# Minibinder variants against a DUF501 domain-containing protein

## The target and its site

The target is a DUF501 domain-containing protein from Hydrogenothermaceae, and the sequence used may be one domain of it.

Target sequence: MIYDLGYIIYSRVNKQKQPNPTRYWLYDKKLDRLISKLEEKGEIKKISQIITEDEKIFNQMLNLHKKDIENRKRFVAENPDLPEVFKKALLDETVGIGGIKNYWEKPFKVKCLHLWTAYHLANKEFENFIGEYVLEKIKNLKD

Everything said here about structure and binding was predicted by computation; none of it was measured.

The site mixes greasy, aromatic and charged surface. Ile9, Trp25 and Ile100 lie in strands, Leu115 in a helix and Cys112 in a loop. Around them sit the positively charged Arg12, Lys45, Lys101 and Lys111, along with the acidic Asp32 and Glu39. Polar groups on Ser11, Gln18, Thr22 and Tyr27 offer hydrogen bonds.

## The starting design

The binder is a 66-residue helical minibinder, and this sequence was the first reference.

Starting binder: QLSFEEIKEIVKNDFKKAIDDGDEEKVEELTEKYVDEYEGPIFHAVQYIKTNALTSKEVDEYIDNL

Modelled complex:
């Protein structure tokens, strides 16, 4: 299951709204476990190196961060009554998908394979190299 | 250098204290800090704790099973 949580979430503890940098979230127990096994095998670092060393792939991944920032800007424009602290957080262009700061830096900041797989599966606009790589590797795993 | 198990313990105790105190600003602060510092299971876990509003007991169980 991939859920679209939007850019604002509710805290269940005090019902307070909070900004959300991770719009799409994976809630599939089996897939989550398989992805975690890939992370345990060091795949985050391998994928980061592949992306860093291929300028075409790096720019494709960079553009996904930029697309999400544009979506957040549009969300803020459509919701002018949002508290100022939420607008400030959502309009911060130094923060990309998943709350990843300074996403243009090398080596490429993968941070989490679940993150990119969730985006890959949730929305055609966010289909990406990491999601493709992860799903191909999972086809070859035995549980 | 901290081991993965030592990192888990630090992160777990920080979130449990913030949650027990009802300090949502601290939860947000810890999330930003640890998302920036870590990758893999810690990066994923700190966002899960926030997004799903885990209780202190749920944080304890979740982190211990990473």
């Amino acid at each position: 299951m991939i859920y679209d949580l939007g850019y604002i979430i509710y805290s269940r503890v005090n019902k307070q709204k909070q900004p959300n940098p991770t719009r799409y979230w994976l809630y599939d127990k089996k897939l989550d476990r398989l992805i975690s096994k890939l992370e345990e095998k060091g795949e985050i670092k391998k994928i980061s190196q592949i992306i860093t060393e291929d300028e075409k792939i790096f720019n494709q991944m960079l553009n996904l961060h930029k697309k999400d920032i544009e979506n957040r800007k549009r969300f803020v424009a459509e919701n002018p009554d949002l508290p100022e602290v939420f607008k400030k957080a959502l309009l911060d262009e130094t923060v990309g998908i998943g709350g990843i700061k300074n996403y243009w830096e090398k080596p490429f900041k993968v941070k989490c394979l679940h993150l990119w797989t969730a985006y890959h599966l949730a929305n055609k606009e966010f289909e990406n190299f990491i999601g493709e790589y992860v799903l191909e590797k999972i086809k070859n795993l035995k549980d | 250098q901290l081991s993965f198990e030592e990192i888990k313990e630090i992160v777990k105790n920080d979130f449990k204290k913030a949650i027990d105190d009802g300090d949502e600003e601290k939860v947000e602060e810890l999330t930003e800090k640890y998302v920036d510092e870590y990758e893999g299971p810690i990066f994923h876990a700190v966002q899960y704790i926030k997004t799903n509003a885990l209780t202190s007991k749920e944080v304890d169980e979740y982190i211990d099973n990473l």

Its second helix placed Glu24 near target Ser11 and Gln18. The loop at Tyr38, Glu39 and Gly40 ran along target Lys111. The third helix supplied Phe43, His44, Gln47, Tyr48, Lys50 and Asn52, with Ala53 just beyond it.

## Glu39→Phe

Glu39 sat in the binder's loop, its side chain against target Lys111. The mutation replaced a negative charge with a large aromatic ring.

Predicted binding to the target was examined for the Glu39→Phe variant, and the result was a large loss relative to the reference, which stayed in place. The model gave no trustworthy placement of the variant, so no new contacts could be read. The likely reason is that phenylalanine cannot offer lysine an opposite charge.

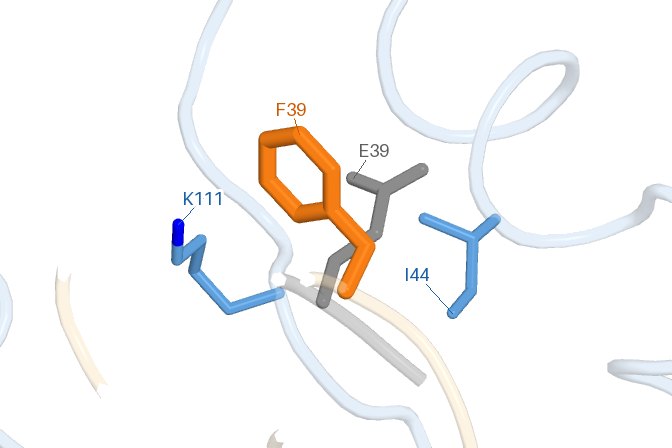
Binder Glu39→Phe, laid onto the earlier design's pose, near target Ile44 and Lys111; old side chain gray, new one orange, target residues blue. These views use one predicted model apiece and draw its polar contacts as dashes; the text counts only contacts that most of the models share.

## Glu24→Lys with His44→Leu

Glu24, on the second helix, hydrogen-bonded to target Ser11 and Gln18. His44, on the third, lay against target Trp25, Cys112 and His114. One mutation reversed a charge; the other swapped an aromatic, polar ring for an aliphatic chain.

Glu24→Lys and His44→Leu on the binder: predicted binding far down against the reference, which was kept. With no reliable interface to inspect, the two effects could not be separated. Lysine at position 24 would have put positive charge near target Arg12, a plausible source of repulsion.

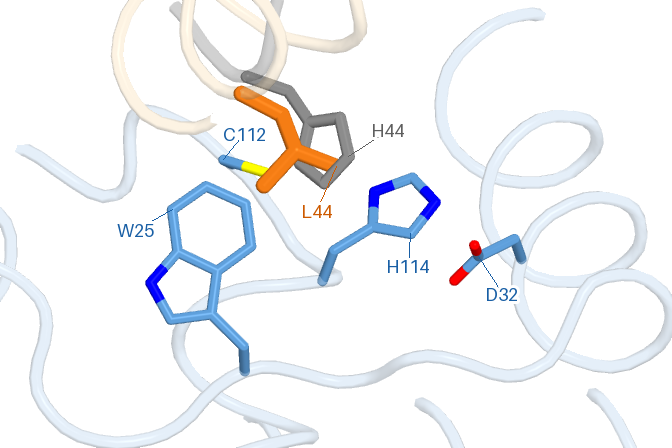
Binder His44→Leu near target Trp25, Asp32, Cys112 and His114.

## Glu24→Arg with Lys50→Glu

This variant also reversed the charge at Glu24, the partner of target Ser11 and Gln18. In addition it reversed Lys50, on the third helix, which lay against target Ile9 and used its side chain to hydrogen-bond to the backbone of target Pro19.

The binder bearing Glu24→Arg and Lys50→Glu was predicted to underperform the reference by a wide margin, and it was not carried forward. Its pose was too uncertain to show what replaced the old contacts. Arginine near target Arg12 may again have been repelled, but the share owed to each mutation is unknown.

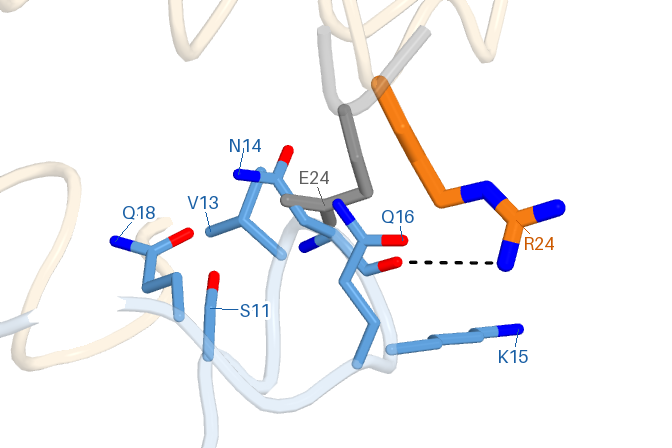
Binder Glu24→Arg near target Ser11, Val13, Asn14, Lys15, Gln16 and Gln18.

## Glu39→Asp with His44→Asn

Glu39 still touched target Lys111, and His44 still lay against target Trp25, Cys112 and His114. Aspartate keeps the negative charge on a shorter chain, while asparagine keeps polarity but loses the ring.

For the Glu39→Asp, His44→Asn variant, the predicted result was a large loss relative to the reference, which remained unchanged. No dependable set of contacts emerged. Losing the aromatic surface beside Trp25 may have contributed, though this pair does not isolate it.

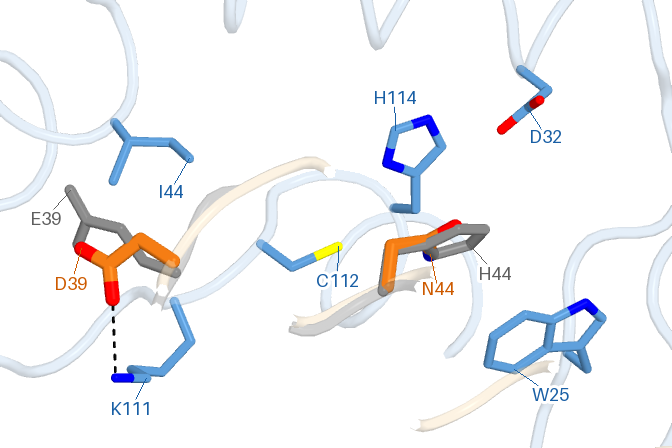
Binder His44→Asn and Glu39→Asp near target Trp25, Ile44, Lys111 and His114.

## Ala53→Lys

Ala53 followed the third helix and made a small contact with target Arg12. The mutation put a long, positively charged side chain there.

Ala53→Lys on the binder: predicted binding far down against the reference, which was retained. The variant could not be docked with confidence, leaving its new surroundings unknown. Repulsion between lysine and target Arg12 is the simplest explanation.

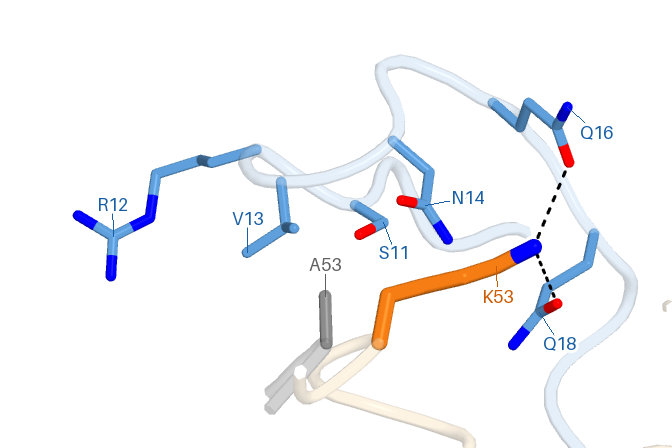
Binder Ala53→Lys near target Ser11, Arg12, Val13 and Asn14.

## Glu39→Tyr

Here Glu39, the loop residue touching target Lys111, became tyrosine: aromatic, but with a polar hydroxyl group.

The binder bearing Glu39→Tyr was predicted to underperform the reference heavily, so the reference stood. Again there was no secure pose from which to read contacts. Tyrosine is normally uncharged, so it would also have given up glutamate's attraction to lysine, and the hydroxyl apparently did not compensate.

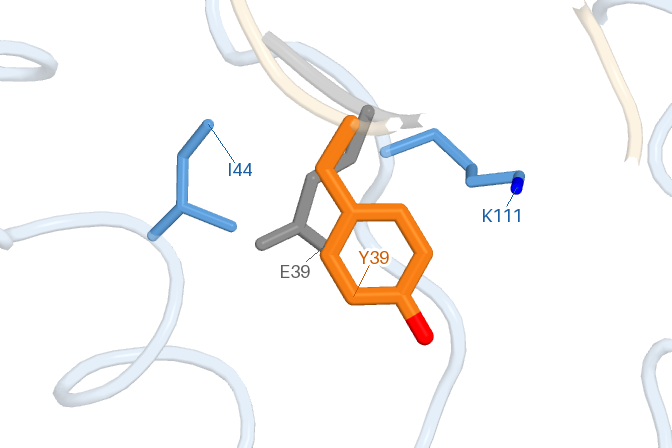
Binder Glu39→Tyr near target Ile44 and Lys111.

## Gln47→Ile

Gln47 sat on the face of the third helix turned toward the target. Its side chain hydrogen-bonded to target Thr22 and lay against target Trp25. Isoleucine is greasy and branched.

Predicted binding was the question for the Gln47→Ile variant, and the answer was a large loss relative to the reference, which was kept. The model did not settle on a credible interface. Isoleucine's side chain cannot hydrogen-bond, so losing the link to Thr22 probably mattered.

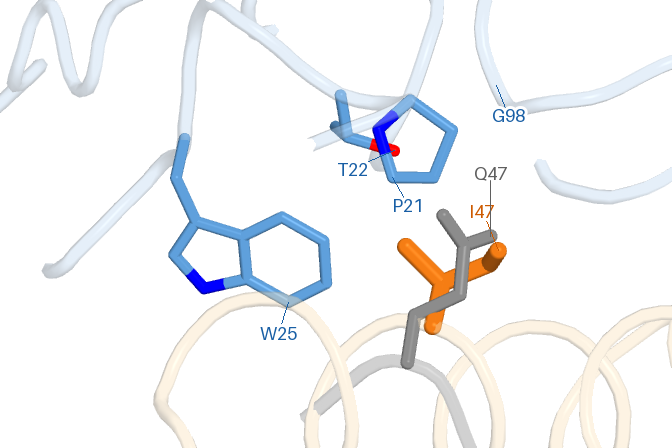
Binder Gln47→Ile near target Pro21, Thr22, Trp25 and Gly98.

## Tyr38→Asn

Tyr38, in the loop, met target Lys111 through a hydrogen bond from its own backbone, not its side chain. The mutation replaced the aromatic ring with a small polar group.

Tyr38→Asn on the binder: predicted binding about level with the reference, which was not replaced. Asn38 kept the backbone hydrogen bond to Lys111. That fits the outcome, since the recorded contact did not depend on the tyrosine side chain.

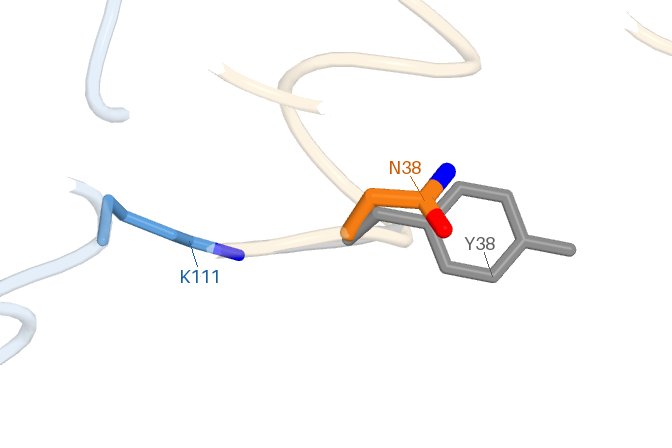
Binder Tyr38→Asn near target Lys111.

## Gly40→Arg

Gly40 closed the same loop with a hydrogen bond between its backbone and that of target Lys111. Arginine added a long, positively charged side chain where there had been none.

The binder bearing Gly40→Arg was predicted to underperform the reference by a large margin, and the reference carried on. Whether the backbone bond survived could not be judged without a confident model. The added bulk and positive charge close to Lys111 were probably unwelcome.

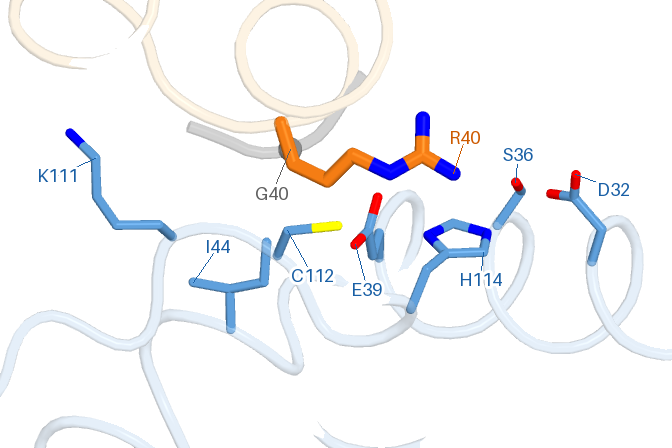
Binder Gly40→Arg, laid onto the earlier design's pose, near target Asp32, Glu39, Lys111 and His114.

## Tyr38→Leu

Tyr38 was tested again, this time as leucine. The residue being replaced still contacted target Lys111 through its backbone.

Predicted binding was compared for the Tyr38→Leu variant, and the result was a plain loss relative to the reference, which stayed. Leu38 kept the backbone hydrogen bond, but Phe43 elsewhere on the binder lost its contacts with target Ile100 and Leu115. That loss may account for the drop, though why leucine would cause it is unclear.

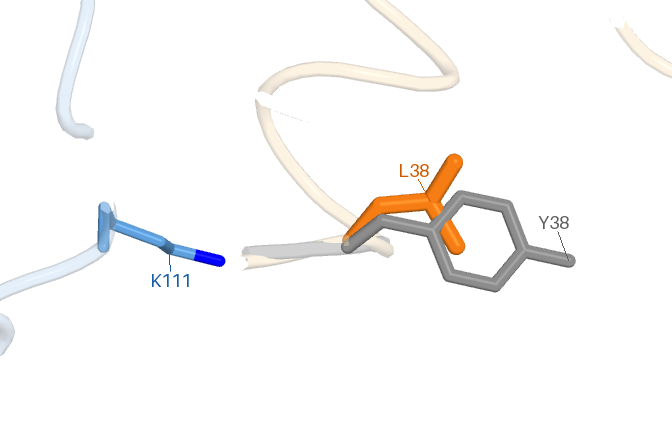
Binder Tyr38→Leu near target Lys111.

## Tyr48→Lys

Tyr48, on the third helix, lay against target Trp25. The mutation exchanged its ring for a flexible chain ending in a positive charge.

Tyr48→Lys on the binder: predicted binding up against the reference, a plain gain, so this variant became the new reference. Lys48 still lay against Trp25, while Glu24 lost its hydrogen bond to target Ser11. Lysine's hydrocarbon chain can cover an aromatic ring, but these contacts do not explain the improvement.

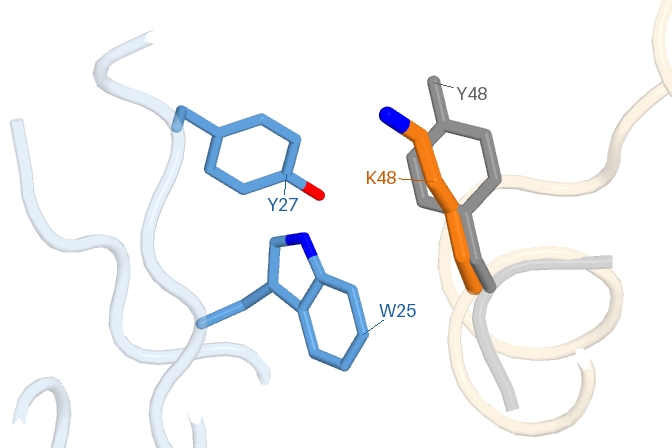
Binder Tyr48→Lys near target Trp25 and Tyr27.

## Phe43→Leu with Ile49→Val

Phe43 was the main greasy anchor of the third helix, touching target Ile100, Lys111, Cys112 and Leu115. Ile49 gave a backbone hydrogen bond to target Arg12. Both mutations trimmed hydrophobic side chains.

The binder bearing Phe43→Leu and Ile49→Val was predicted to fall far short of the reference, so Lys48 alone was carried on. No firm pose remained. Leucine fills less space than phenylalanine and has no ring, which may have weakened the anchor, but valine's part cannot be excluded.

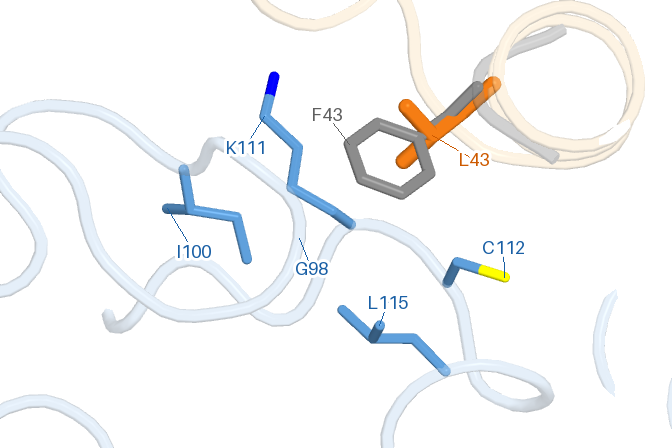
Binder Phe43→Leu, laid onto the earlier design's pose, near target Ile100, Lys111, Cys112 and Leu115.

## Ala53→Asn

In the current reference, Ala53 touched target Arg12 and gave it a backbone hydrogen bond. Asparagine is polar but uncharged.

Predicted binding was assessed for the Ala53→Asn variant, and the result was approximate parity with the reference, which was kept. Asn53 still touched Arg12, and its side chain hydrogen-bonded to the backbone of target Tyr10. Binder Glu39 also gained a salt bridge with target Lys45. The new contacts may simply have offset the lost backbone bond.

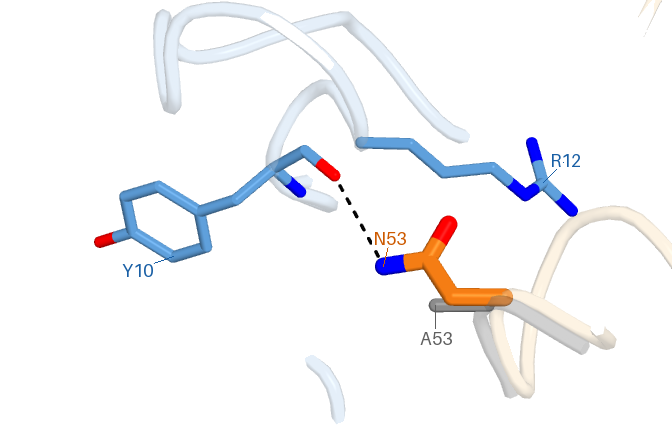
Binder Ala53→Asn near target Tyr10 and Arg12.

## Phe43→Glu

Phe43 was changed on its own here, from the aromatic anchor against target Ile100, Lys111, Cys112 and Leu115 to a negatively charged residue.

Phe43→Glu on the binder: predicted binding far down against the reference, which did not change. The interface could no longer be modelled with confidence. Lys111 might have welcomed the charge, but glutamate is poorly suited to the greasy surface of Ile100 and Leu115.

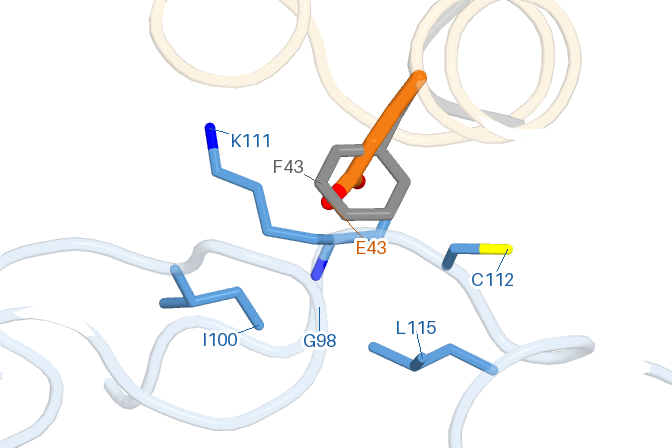
Binder Phe43→Glu, laid onto the earlier design's pose, near target Ile100, Lys111, Cys112 and Leu115.

## Pro41→Met

Pro41, at the start of the third helix, made only a marginal contact with target Glu39. Methionine is longer and more flexible.

The binder bearing Pro41→Met was predicted to underperform the reference severely and was dropped. Met41 grazed target Ser36, Glu39 and Glu40, and Ala53 lost its contact with target Arg12. These small changes do not explain so large a loss.

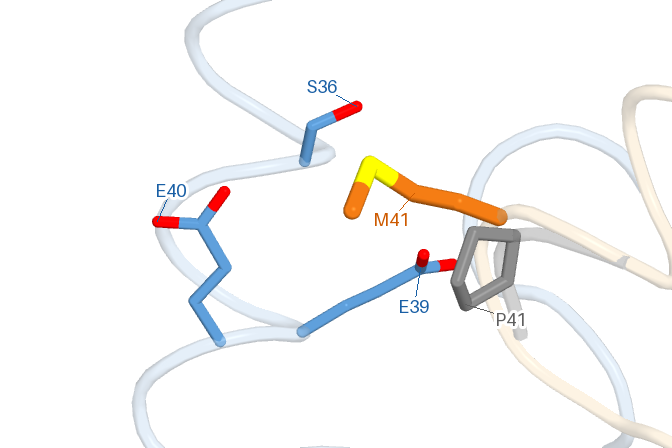
Binder Pro41→Met near target Ser36, Glu39 and Glu40.

## Glu24→Leu with Glu37→Asp

In this reference, Glu24 formed a salt bridge with target Arg12, hydrogen-bonded to Gln18 and lay against Ser11 and Val13. Glu37 made only a faint contact with target Lys111. Leucine removed one charge; aspartate kept the other on a shorter chain.

Predicted binding was examined for the Glu24→Leu, Glu37→Asp variant, and the result was near parity with the reference, which remained. Leu24 settled against target Asn14, Gln16 and Gln18, and Asp37 stayed on the fringe of Lys111. Thr51 lost its contact with target Leu5, and Ala53 its contact with Arg12. Unlike lysine or arginine, leucine brings no positive charge toward Arg12, which may be why it was tolerated.

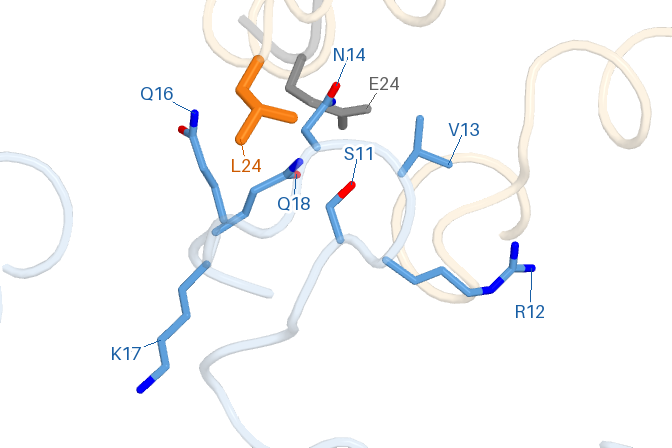
Binder Glu24→Leu near target Ser11, Arg12, Val13, Asn14, Gln16 and Gln18.

## Lys48→His with Lys50→Arg

Lys48 lay against target Trp25. Lys50 touched target Ile9 and hydrogen-bonded to the backbone of Pro19. Histidine restored a ring at position 48, and arginine kept the positive charge at position 50.

Lys48→His and Lys50→Arg on the binder: predicted binding up against the reference, a plain gain, and the pair was adopted. His48 stayed on Trp25. Arg50 kept both older contacts and added a hydrogen bond to target Asn20. Elsewhere, Glu24 touched Arg12, and Glu32 formed a salt bridge with target Lys101. Arginine's extra hydrogen-bonding capacity may have helped, but the two mutations were not tested apart.

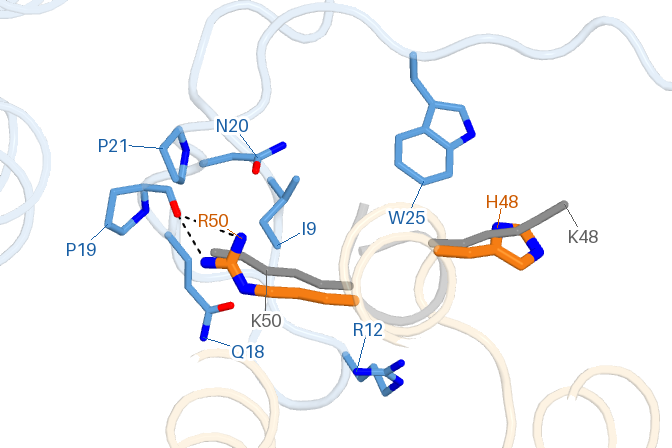
Binder Lys50→Arg and Lys48→His near target Ile9, Pro19, Asn20 and Trp25.

## The final design

The last reference was the best design overall, predicted to bind far better than the starting one. It differs from the start at two positions: Tyr48 became His, by way of Lys, and Lys50 became Arg.

Final binder: QLSFEEIKEIVKNDFKKAIDDGDEEKVEELTEKYVDEYEGPIFHAVQHIRTNALTSKEVDEYIDNL

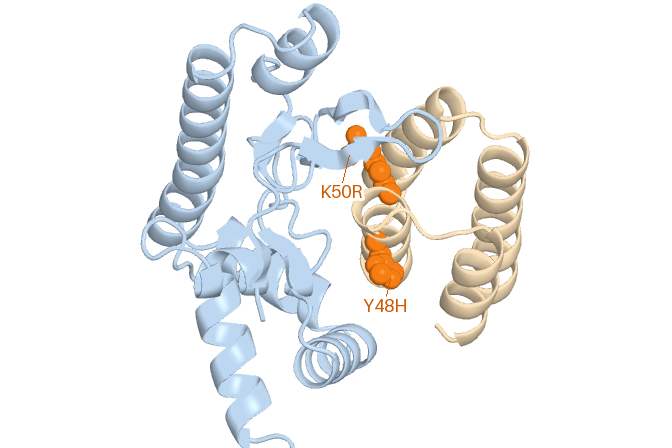
The whole final complex, target pale blue and binder pale orange, with the side chains that differ from the start as orange spheres.

## What this target wants from a binder

The predictions favor an aromatic anchor at position 43, against target Ile100, Lys111, Cys112 and Leu115. Glutamate alone failed there, and leucine failed alongside a second change. They also favor Gln47, which can both hydrogen-bond to Thr22 and lie against Trp25. His44 seems worth keeping beside Trp25, although leucine and asparagine were tried there only in pairs.

Around target Lys111, the loop is best served by glutamate at position 39 and glycine at 40. Both aromatic replacements for Glu39 did badly, and aspartate was tested only with another mutation. At position 38 the backbone makes the contact, yet the side chain still matters: asparagine was tolerated, leucine less so.

Near target Arg12, added positive charge is best avoided. Lysine failed at position 53 where asparagine held level. At position 24, lysine and arginine appeared only in losing pairs, while leucine appeared in a pair that held level. Glutamate there can form a salt bridge with Arg12.

At position 50, a long, positively charged side chain suits target Ile9, Pro19 and Asn20, though arginine's own contribution is unproven and glutamate was tested only in a losing pair. Position 48 is more adaptable: lysine improved on tyrosine, and histidine was part of a further gain, all three touching Trp25. Pro41 is best left alone, even though its contacts do not show why.